The starting design is an 83-residue minibinder that lays its third and fourth helices against a helical stretch of its target, an NTP pyrophosphohydrolase MazG putative catalytic core domain-containing protein from Oscillatoriales. Every structure and binding outcome here is computed rather than measured.

Target sequence: MNLAEYQQQAEKTYQPPSNLENSLAYITWVLGVSAKAGELSWRVTQLINESDGEMDYQTTLQIMDVMGFILWNMSQLASELKINLSDIAVSNLQKVAQLDNP

Starting binder sequence: MSTKEKIKDFVDNNTDNPEEGLDKALEKLKEAVEAGELSRSEIIELILYINAKYAAAGPPEFADYVEEKMVEALAEYFSEDNQ

Predicted starting complex, target first:
Amino acid sequence: MNLAEYQQQAEKTYQPPSNLENSLAYITWVLGVSAKAGELSWRVTQLINESDGEMDYQTTLQIMDVMGFILWNMSQLASELKINLSDIAVSNLQKVAQLDNP
Amino acid sequence: MSTKEKIKDFVDNNTDNPEEGLDKALEKLKEAVEAGELSRSEIIELILYINAKYAAAGPPEFADYVEEKMVEALAEYFSEDNQ
């Protein structure tokens, strides 16, 4: 599955708050990204505290699930802003390539 | 300090008991909205701030709860029924 196919499928799961002003719907995806980033941080903190940072398979699966929800919220935000997720990826890689240029 | 800055300051200093801190932050937000003390942009800013501060303060189910409460607040204050 490529990013454009992912974004198209993710749009089928879109469920905004029923009574929110349409012009503010994009904020719900921002809230979701922030909440899942907090969860990611918490899981890493617990790994350090409980396992001295030693990664295990169960923790890897939990991180993968959180990363999936971050991606989903970013994809919904992109769709709300009428931005292709693939264009975001290309634009970012171009900027990263510029950071390597002295 | 502005009402917005007072609420941010409360949030910054009340993350040790995050469930209680969140409940009080939401109460302060609601009271300030009802008193007409916050602009539209200040309400959105506070929703985003409260969400970011509390989502990392507890376990994953608490982060989900924080997000749910912030989405509910956003919908309550900015419903399509408002003119």
């Amino acid at each position: 599955m490529n990013l454009a196919e992912y974004q198209q499928q993710a749009e089928k799961t879109y469920q905004p708050p029923s009574n929110l002003e349409n012009s503010l719907a994009y904020i719900t995806w921002v809230l979701g990204v922030s909440a899942k980033a907090g969860e990611l941080s918490w899981r890493v903190t617990q790994l350090i505290n409980e396992s001295d940072g030693e990664m295990d398979y169960q923790t890897t699966l939990q991180i993968m699930d959180v990363m999936g929800f971050i991606l989903w919220n970013m994809s919904q935000l992109a769709s709300e802003l009428k931005i292709n997720l693939s264009d975001i990826a290309v634009s970012n890689l171009q900027k990263v390539a510029q950071l390597d240029n002295p | 300090m502005s009402t917005k800055e007072k609420i941010k300051d409360f949030v910054d200093n009340n993350t040790d008991n995050p469930e209680e801190g969140l409940d009080k932050a939401l109460e302060k937000l609601k009271e300030a909205v009802e008193a007409g003390e916050l602009s539209r942009s200040e309400i959105i800013e506070l929703i985003l701030y409260i969400n970011a501060k509390y989502a990392a303060a507890g376990p994953p189910e608490f982060a989900d709860y924080v997000e749910e409460k912030m989405v509910e607040a956003l919908a309550e204050y900015f419903s399509e029924d408002n003119q």

The binder's Ile47, Leu48, Asn51 and Met70 gather around target Leu31, and Asn51 also hydrogen-bonds to its backbone. Binder Arg40 and Asp64 form salt bridges with target Glu21 and Lys36, respectively. At one end, binder Pro59 and Pro60 lean on target Trp42; at the other, the binder's tail follows the target loop from Pro17 to Glu21.

Each round makes swaps in the binder and is compared with the reference, the best design so far.

Round 1. Would p.Ala75Val + p.Glu80Lys hurt the binder's grip on the target?

Result: No, it is predicted to improve it. Near the end of helix 4, Val75 settles against target Pro17, which alanine only grazed. In the tail, Lys80 keeps the backbone hydrogen bond to target Asn19, leaves Glu21, and adds hydrogen bonds to Asn22 and the Ser18 backbone. A fuller hydrophobic fit and the removal of an acid beside an acid could each help. Both swaps enter the reference.

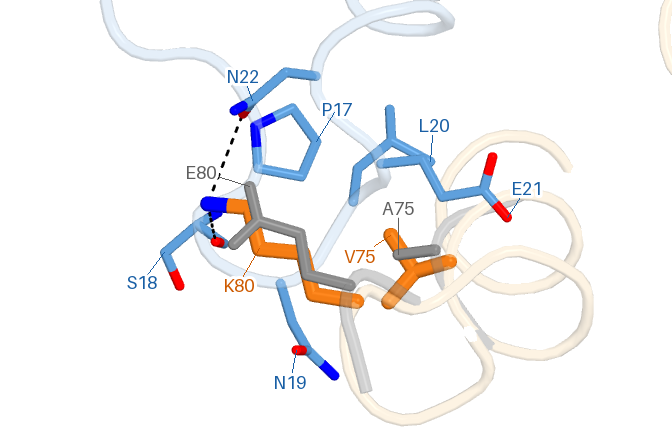
The swaps p.Ala75Val + p.Glu80Lys beside target Pro17 to Asn22, with old side chains gray, new ones orange and target residues blue. Dashes in these pictures mark polar contacts in a single prediction; the text follows the consensus of the predictions, so the two can differ.

Round 2. How does p.Asp64Glu affect recognition of the target?

Result: Predicted recognition looks essentially the same. Either acid at this helix 4 position pairs with target Lys36 and sits near the like-charged Glu39, so the extra length seems to change little. Asp64 stays.

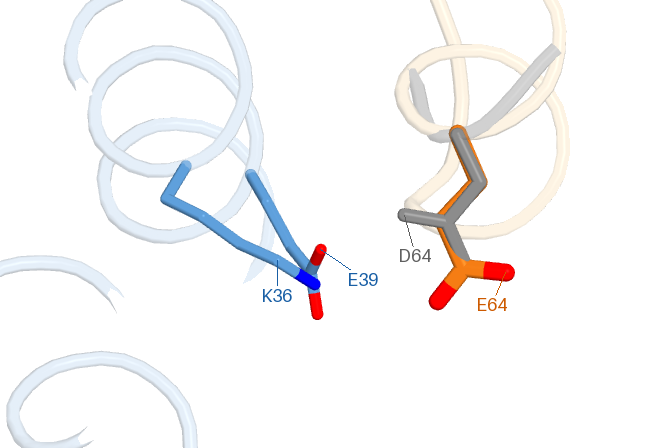
The swap p.Asp64Glu with target Lys36 and Glu39.

Round 3. Is a colleague right to think that p.Pro59Gly + p.Leu74Met binds more poorly than the reference?

Result: No, it is predicted to bind more strongly. Met74, in helix 4, keeps leucine's contacts with target Leu20 and Ile27 and also reaches Leu24. Gly59 gives up most of the loop's contact with target Trp42 at that position. Flexible methionine may fill the hydrophobic patch better, though a looser loop could also contribute. Both swaps carry forward.

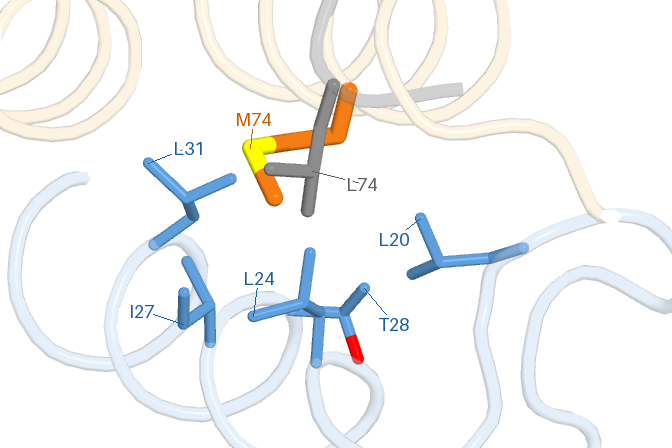
The swap p.Leu74Met among target Leu20, Leu24, Ile27, Thr28 and Leu31.

Round 4. What does p.Ala55Val + p.Val75Thr + p.Phe78Leu + p.Asp81Asn do to affinity?

Result: It lowers predicted affinity sharply. In the reference, Ala55 meets target Ala35, Val75 meets Pro17, Phe78 lies against Glu21 and Leu24, and Asp81 hydrogen-bonds to Asn19. The variant cannot be placed reliably on the target, so its contacts are unknown. Crowding at 55 or a poorer hydrophobic fit at 75 and 78 is plausible. The reference stands.

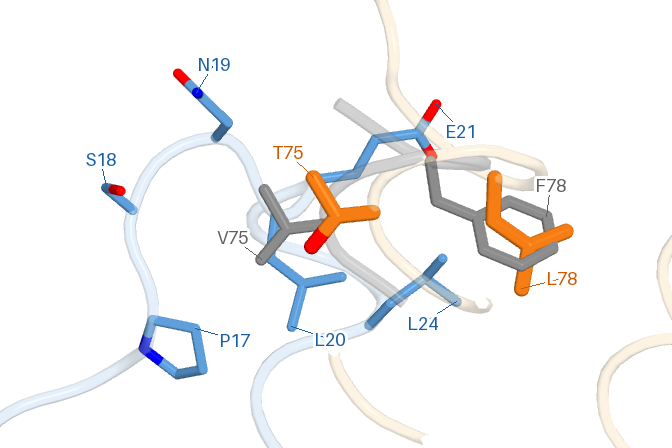
The swaps p.Val75Thr + p.Phe78Leu near target Pro17 to Glu21 and Leu24.

Round 5. Would p.Met1Ser weaken the binder's hold?

Result: No, the hold is predicted to improve. Neither residue at the binder's amino terminus has a lasting contact with the target, so the contacts do not explain the gain. Ser1 joins the reference.

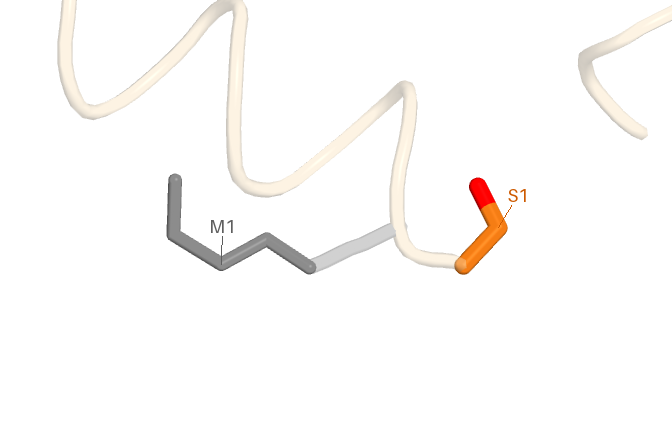
The swap p.Met1Ser, with the old binder laid onto the new pose and no target residue close enough to draw.

Round 6. What happens to recognition with p.Glu67His + p.Met74Leu + p.Lys80Glu + p.Asp81Glu?

Result: Predicted recognition suffers. His67, in helix 4, touches target Leu31, Gly32 and Ala35 as glutamate did. However, Leu74 loses target Leu24, Glu80 loses the hydrogen bonds to Ser18 and Asn22, and Glu81 touches Asn19 without aspartate's hydrogen bond. Undoing the earlier swaps at 74 and 80 may be the cost, though neither is isolated. Nothing is kept.

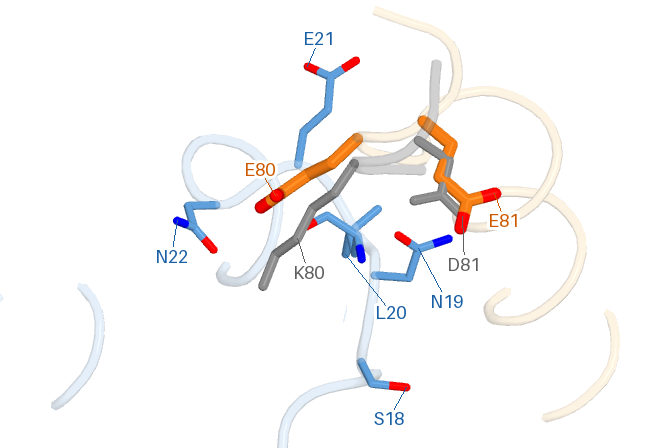
The swaps p.Lys80Glu + p.Asp81Glu beside target Ser18 to Asn22.

Round 7. Is it true that p.Glu27Gln + p.Asp81Glu binds less well than the reference?

Result: No, predicted binding is comparable. Binder position 27, in helix 2, has no steady target contact either way. Glu81 loses the hydrogen bond to target Asn19 and only brushes it, suggesting that this bond is dispensable. The reference is unchanged.

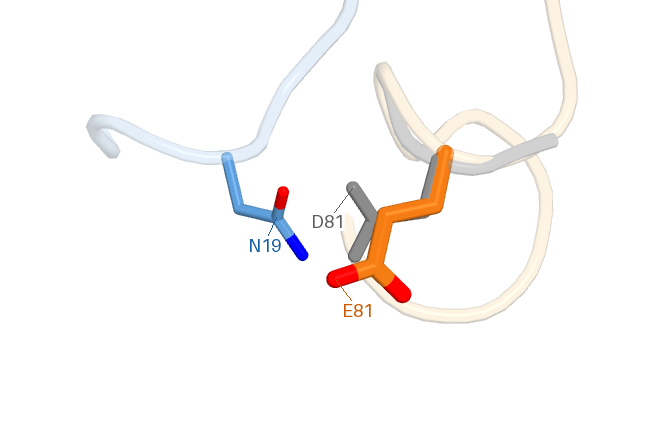
The swap p.Asp81Glu next to target Asn19.

Round 8. Where does p.Glu67Ile + p.Asp81Asn leave affinity?

Result: Predicted affinity is about unchanged. Ile67 keeps target Gly32 and Ala35 but loses Leu31, while binder Val71 picks up target Thr28. Asn81 gives up the bond to target Asn19, again at no evident cost. Position 67 appears not to need its charge. Neither swap is adopted.

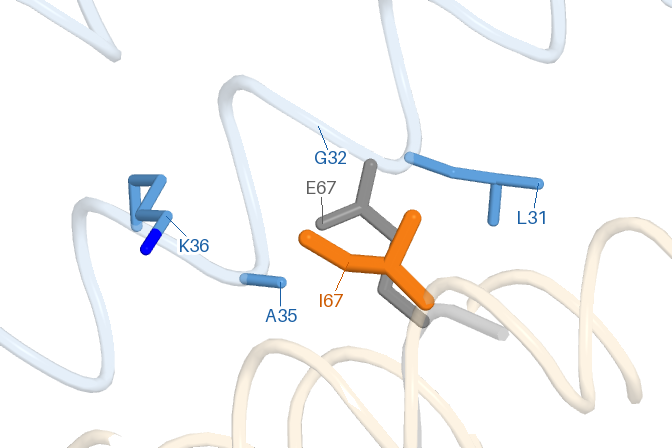
The swap p.Glu67Ile facing target Leu31, Gly32, Ala35 and Lys36.

Round 9. Would p.Leu48Val + p.Ala56Met + p.Phe78Leu + p.Lys80Asn hurt the grip?

Result: Yes, predicted binding weakens greatly. The shorter Val48 in helix 3 scarcely reaches target Leu31, and Leu78 loses its backbone bond to Glu21 and most contact with Leu24. Asn80 trades lysine's network for a backbone hydrogen bond to Glu21. Met56 adds target Ser41 and Met74 gains Leu31, but Pro60 loses Arg43 and Glu67 loses Gly32. Thinning the hydrophobic core while loosening the tail probably outweighs the additions. We keep the reference.

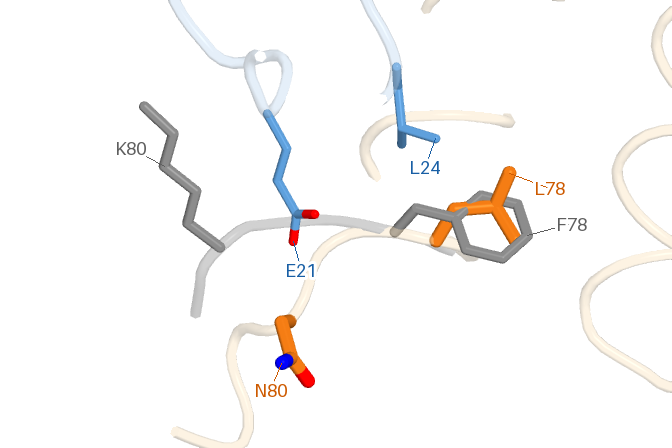
The swaps p.Phe78Leu + p.Lys80Asn near target Glu21 and Leu24, with the old binder laid onto the new pose.

Round 10. How well does the binder recognise the target after p.Ala55Tyr + p.Ala57Glu?

Result: Predicted recognition suffers badly. At the end of helix 3, Tyr55 lies against target Ser34, Ala37 and Gly38 instead of Ala35, and Glu57 loses alanine's faint contact with Trp42. Binder Ile47 and Leu48 come away from target Leu31, and Asn51 switches its hydrogen bond to Ser34. The bulky ring may lever the helix out of place, though it is not tested alone. Both swaps are dropped.

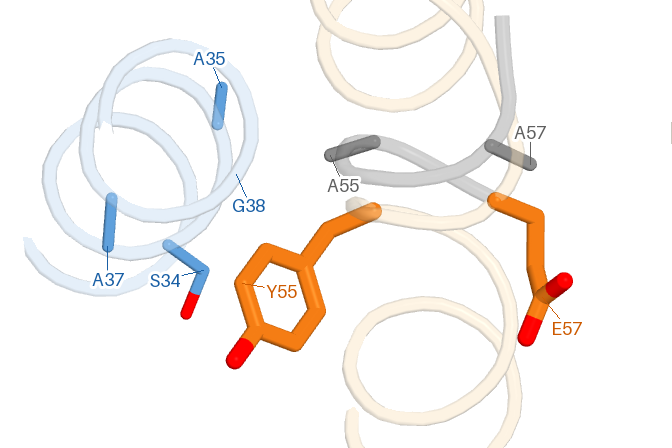
The swaps p.Ala55Tyr + p.Ala57Glu with target Ser34, Ala35, Ala37 and Gly38.

Round 11. Suppose a colleague expects p.Lys4Leu to bind more poorly than the reference. Do you agree?

Result: Binding is predicted to be comparable. Neither side chain at this helix 1 position engages the target, so losing the charge has no evident effect on the interface. Lys4 remains.

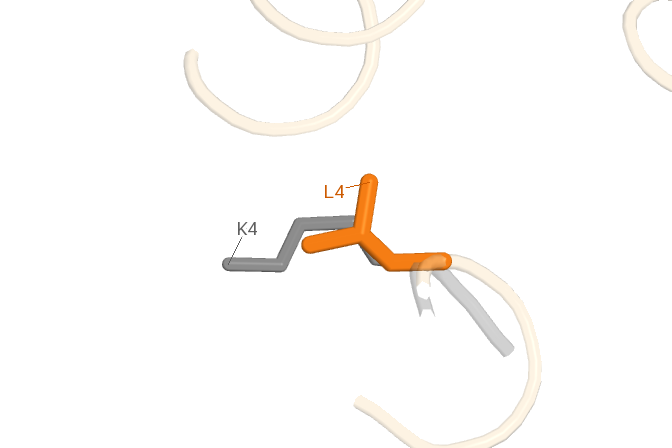
The swap p.Lys4Leu, with no target residue near enough to draw.

Round 12. What does p.Arg40Ala + p.Ile47Leu + p.Pro60Ser + p.Val71Leu do to affinity?

Result: It lowers predicted affinity steeply. Ala40 cannot make the salt bridge to target Glu21, and binder Phe78 and Gln83 also lose contacts with that residue. Leu47 only skims target Leu31. Ser60 hydrogen-bonds to target Glu39 and Arg43 but leaves Trp42, and Leu71 moves from Pro17 to Thr28 and Leu31. The new contacts apparently cannot repay losses spread along the interface. None of these swaps is retained.

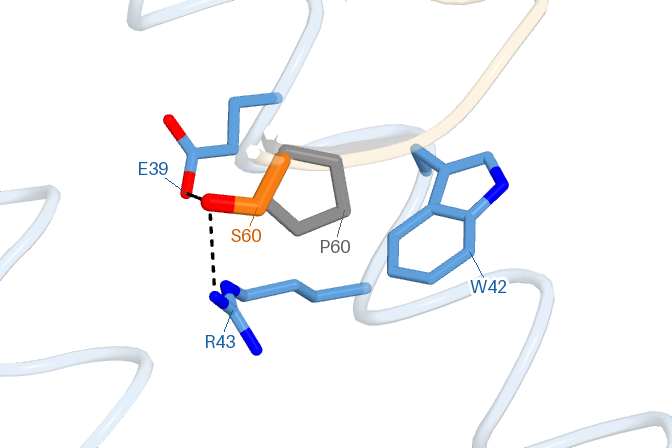
The swap p.Pro60Ser with target Glu39, Trp42 and Arg43.

Round 13. Would p.Glu31Asp loosen the binder's hold?

Result: No, predicted binding holds steady. This swap shortens an acid in the binder's helix 2, with no persistent target contact before or after. The reference keeps its glutamate.

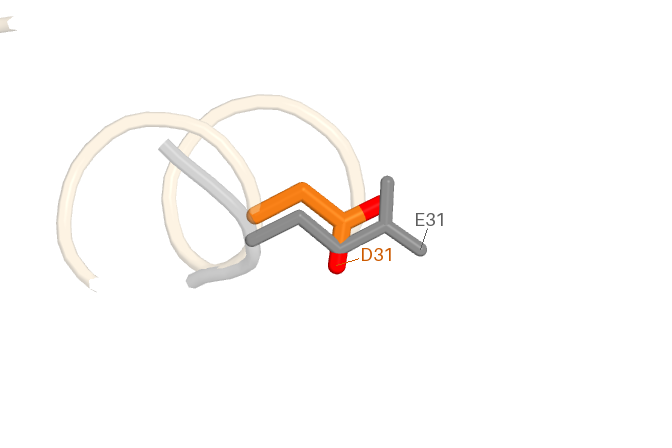
The swap p.Glu31Asp, with no target residue within drawing range.

Round 14. What is the effect of p.Ala56Ser on recognition?

Result: Recognition is predicted to be much the same. In the loop after helix 3, either small residue rests against target Gly38, and the added hydroxyl finds no hydrogen bond to the target. The swap is not taken up.

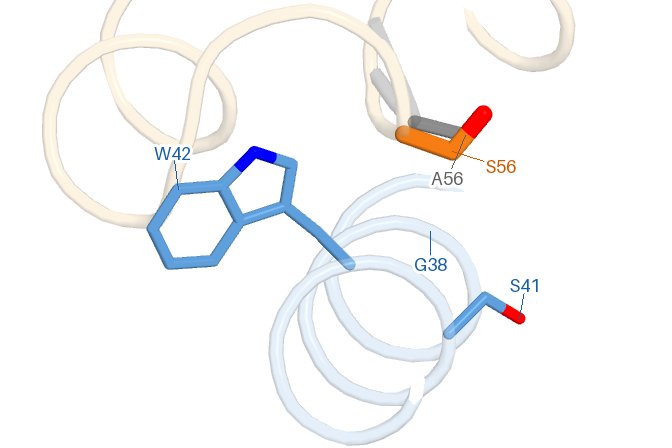
The swap p.Ala56Ser near target Gly38, Ser41 and Trp42.

Round 15. Is it true that p.Phe78Tyr + p.Lys80Arg binds more poorly than the reference?

Result: Yes, and by a large predicted margin. Yet Tyr78 keeps phenylalanine's contacts, and Arg80 keeps lysine's while adding a hydrogen bond to the target Leu20 backbone. Binder Val75 does lose target Pro17, but the contacts hardly explain so large a fall. Even conservative swaps can be costly in this tail. The reference stays.

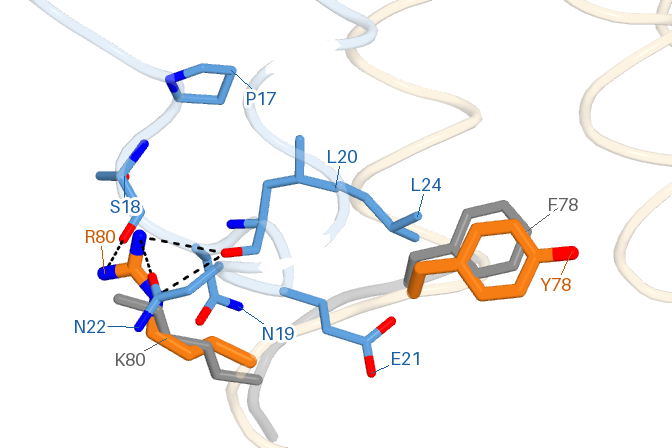
The swaps p.Phe78Tyr + p.Lys80Arg along target Pro17 to Asn22 and Leu24.

Round 16. What does p.Asn51Arg do to affinity?

Result: Predicted affinity drops sharply. Asn51, in helix 3, both touches target Leu31 and hydrogen-bonds to its backbone. With arginine, no dependable bound arrangement emerges. This lone swap suggests that a long, charged side chain cannot replace the compact amide where the helices meet closely. Asn51 stays.

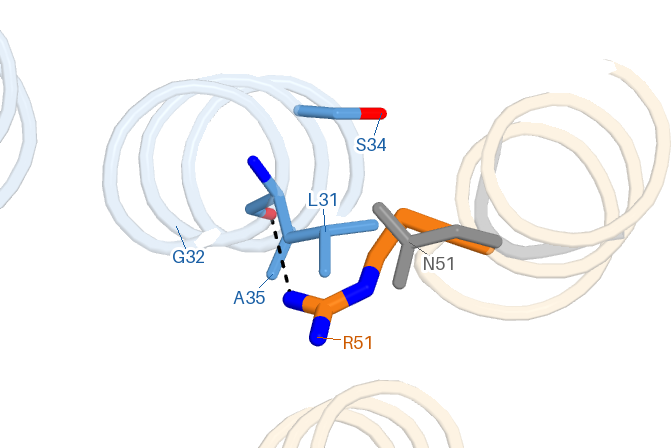
The swap p.Asn51Arg with target Leu31, Gly32, Ser34 and Ala35.

Round 17. Would p.Leu26Ile + p.Glu31Asp + p.Tyr54Phe + p.Ala56Pro hurt the grip?

Result: No, it is predicted to improve it. Binder positions 26 and 31 in helix 2 and 54 in helix 3 make no steady target contact before or after, and Pro56 meets target Gly38 as alanine did. The contacts leave the gain unexplained. Proline may stiffen the loop, or the binder's internal fit may improve; only p.Glu31Asp was tried alone, and it made little difference. All four swaps carry forward.

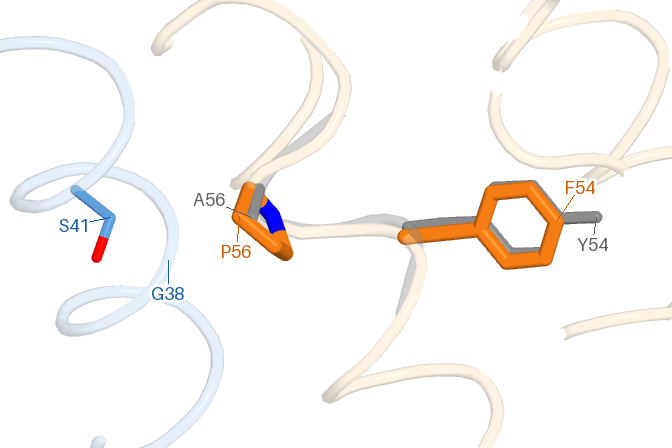
The swaps p.Tyr54Phe + p.Ala56Pro near target Gly38 and Ser41.

That design is the best overall, predicted to bind far better than the start and with a confidently modelled interface. It carries p.Met1Ser + p.Leu26Ile + p.Glu31Asp + p.Tyr54Phe + p.Ala56Pro + p.Pro59Gly + p.Leu74Met + p.Ala75Val + p.Glu80Lys.

Final binder sequence: SSTKEKIKDFVDNNTDNPEEGLDKAIEKLKDAVEAGELSRSEIIELILYINAKFAPAGGPEFADYVEEKMVEAMVEYFSKDNQ

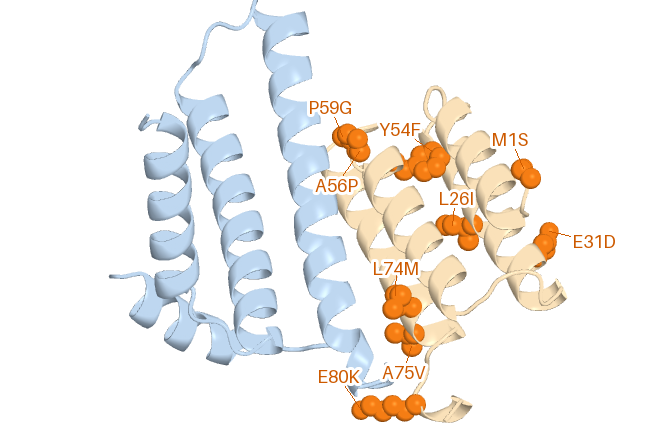
The final complex, with the target pale blue, the binder pale orange and side chains that differ from the start as orange spheres.

So what does this target want? The predictions favor hydrophobic cover for its Leu20, Leu24, Ile27 and Leu31, supplied by binder Ile44, Ile47, Leu48, Met70, Met74 and Phe78, with the compact Asn51 bonded to the Leu31 backbone. They favor small residues at binder positions 55 and 56, facing target Ala35 and Gly38, and Pro60 against Trp42. Along the target's loop, they favor Val71 and Val75 on Pro17 and Lys80 bonding to Ser18, Asn19 and Asn22. Binder Arg40 and an acid at 64 supply charges opposite to target Glu21 and Lys36, while positions 67 and 81 seem more forgiving.

The clearest thing to avoid is arginine at 51. The predictions also disfavor designs that add bulk at 55, thin the cover over target Leu31, remove Arg40, or replace Phe78 or Lys80, though each of those changes came with others and its own share of the loss is uncertain.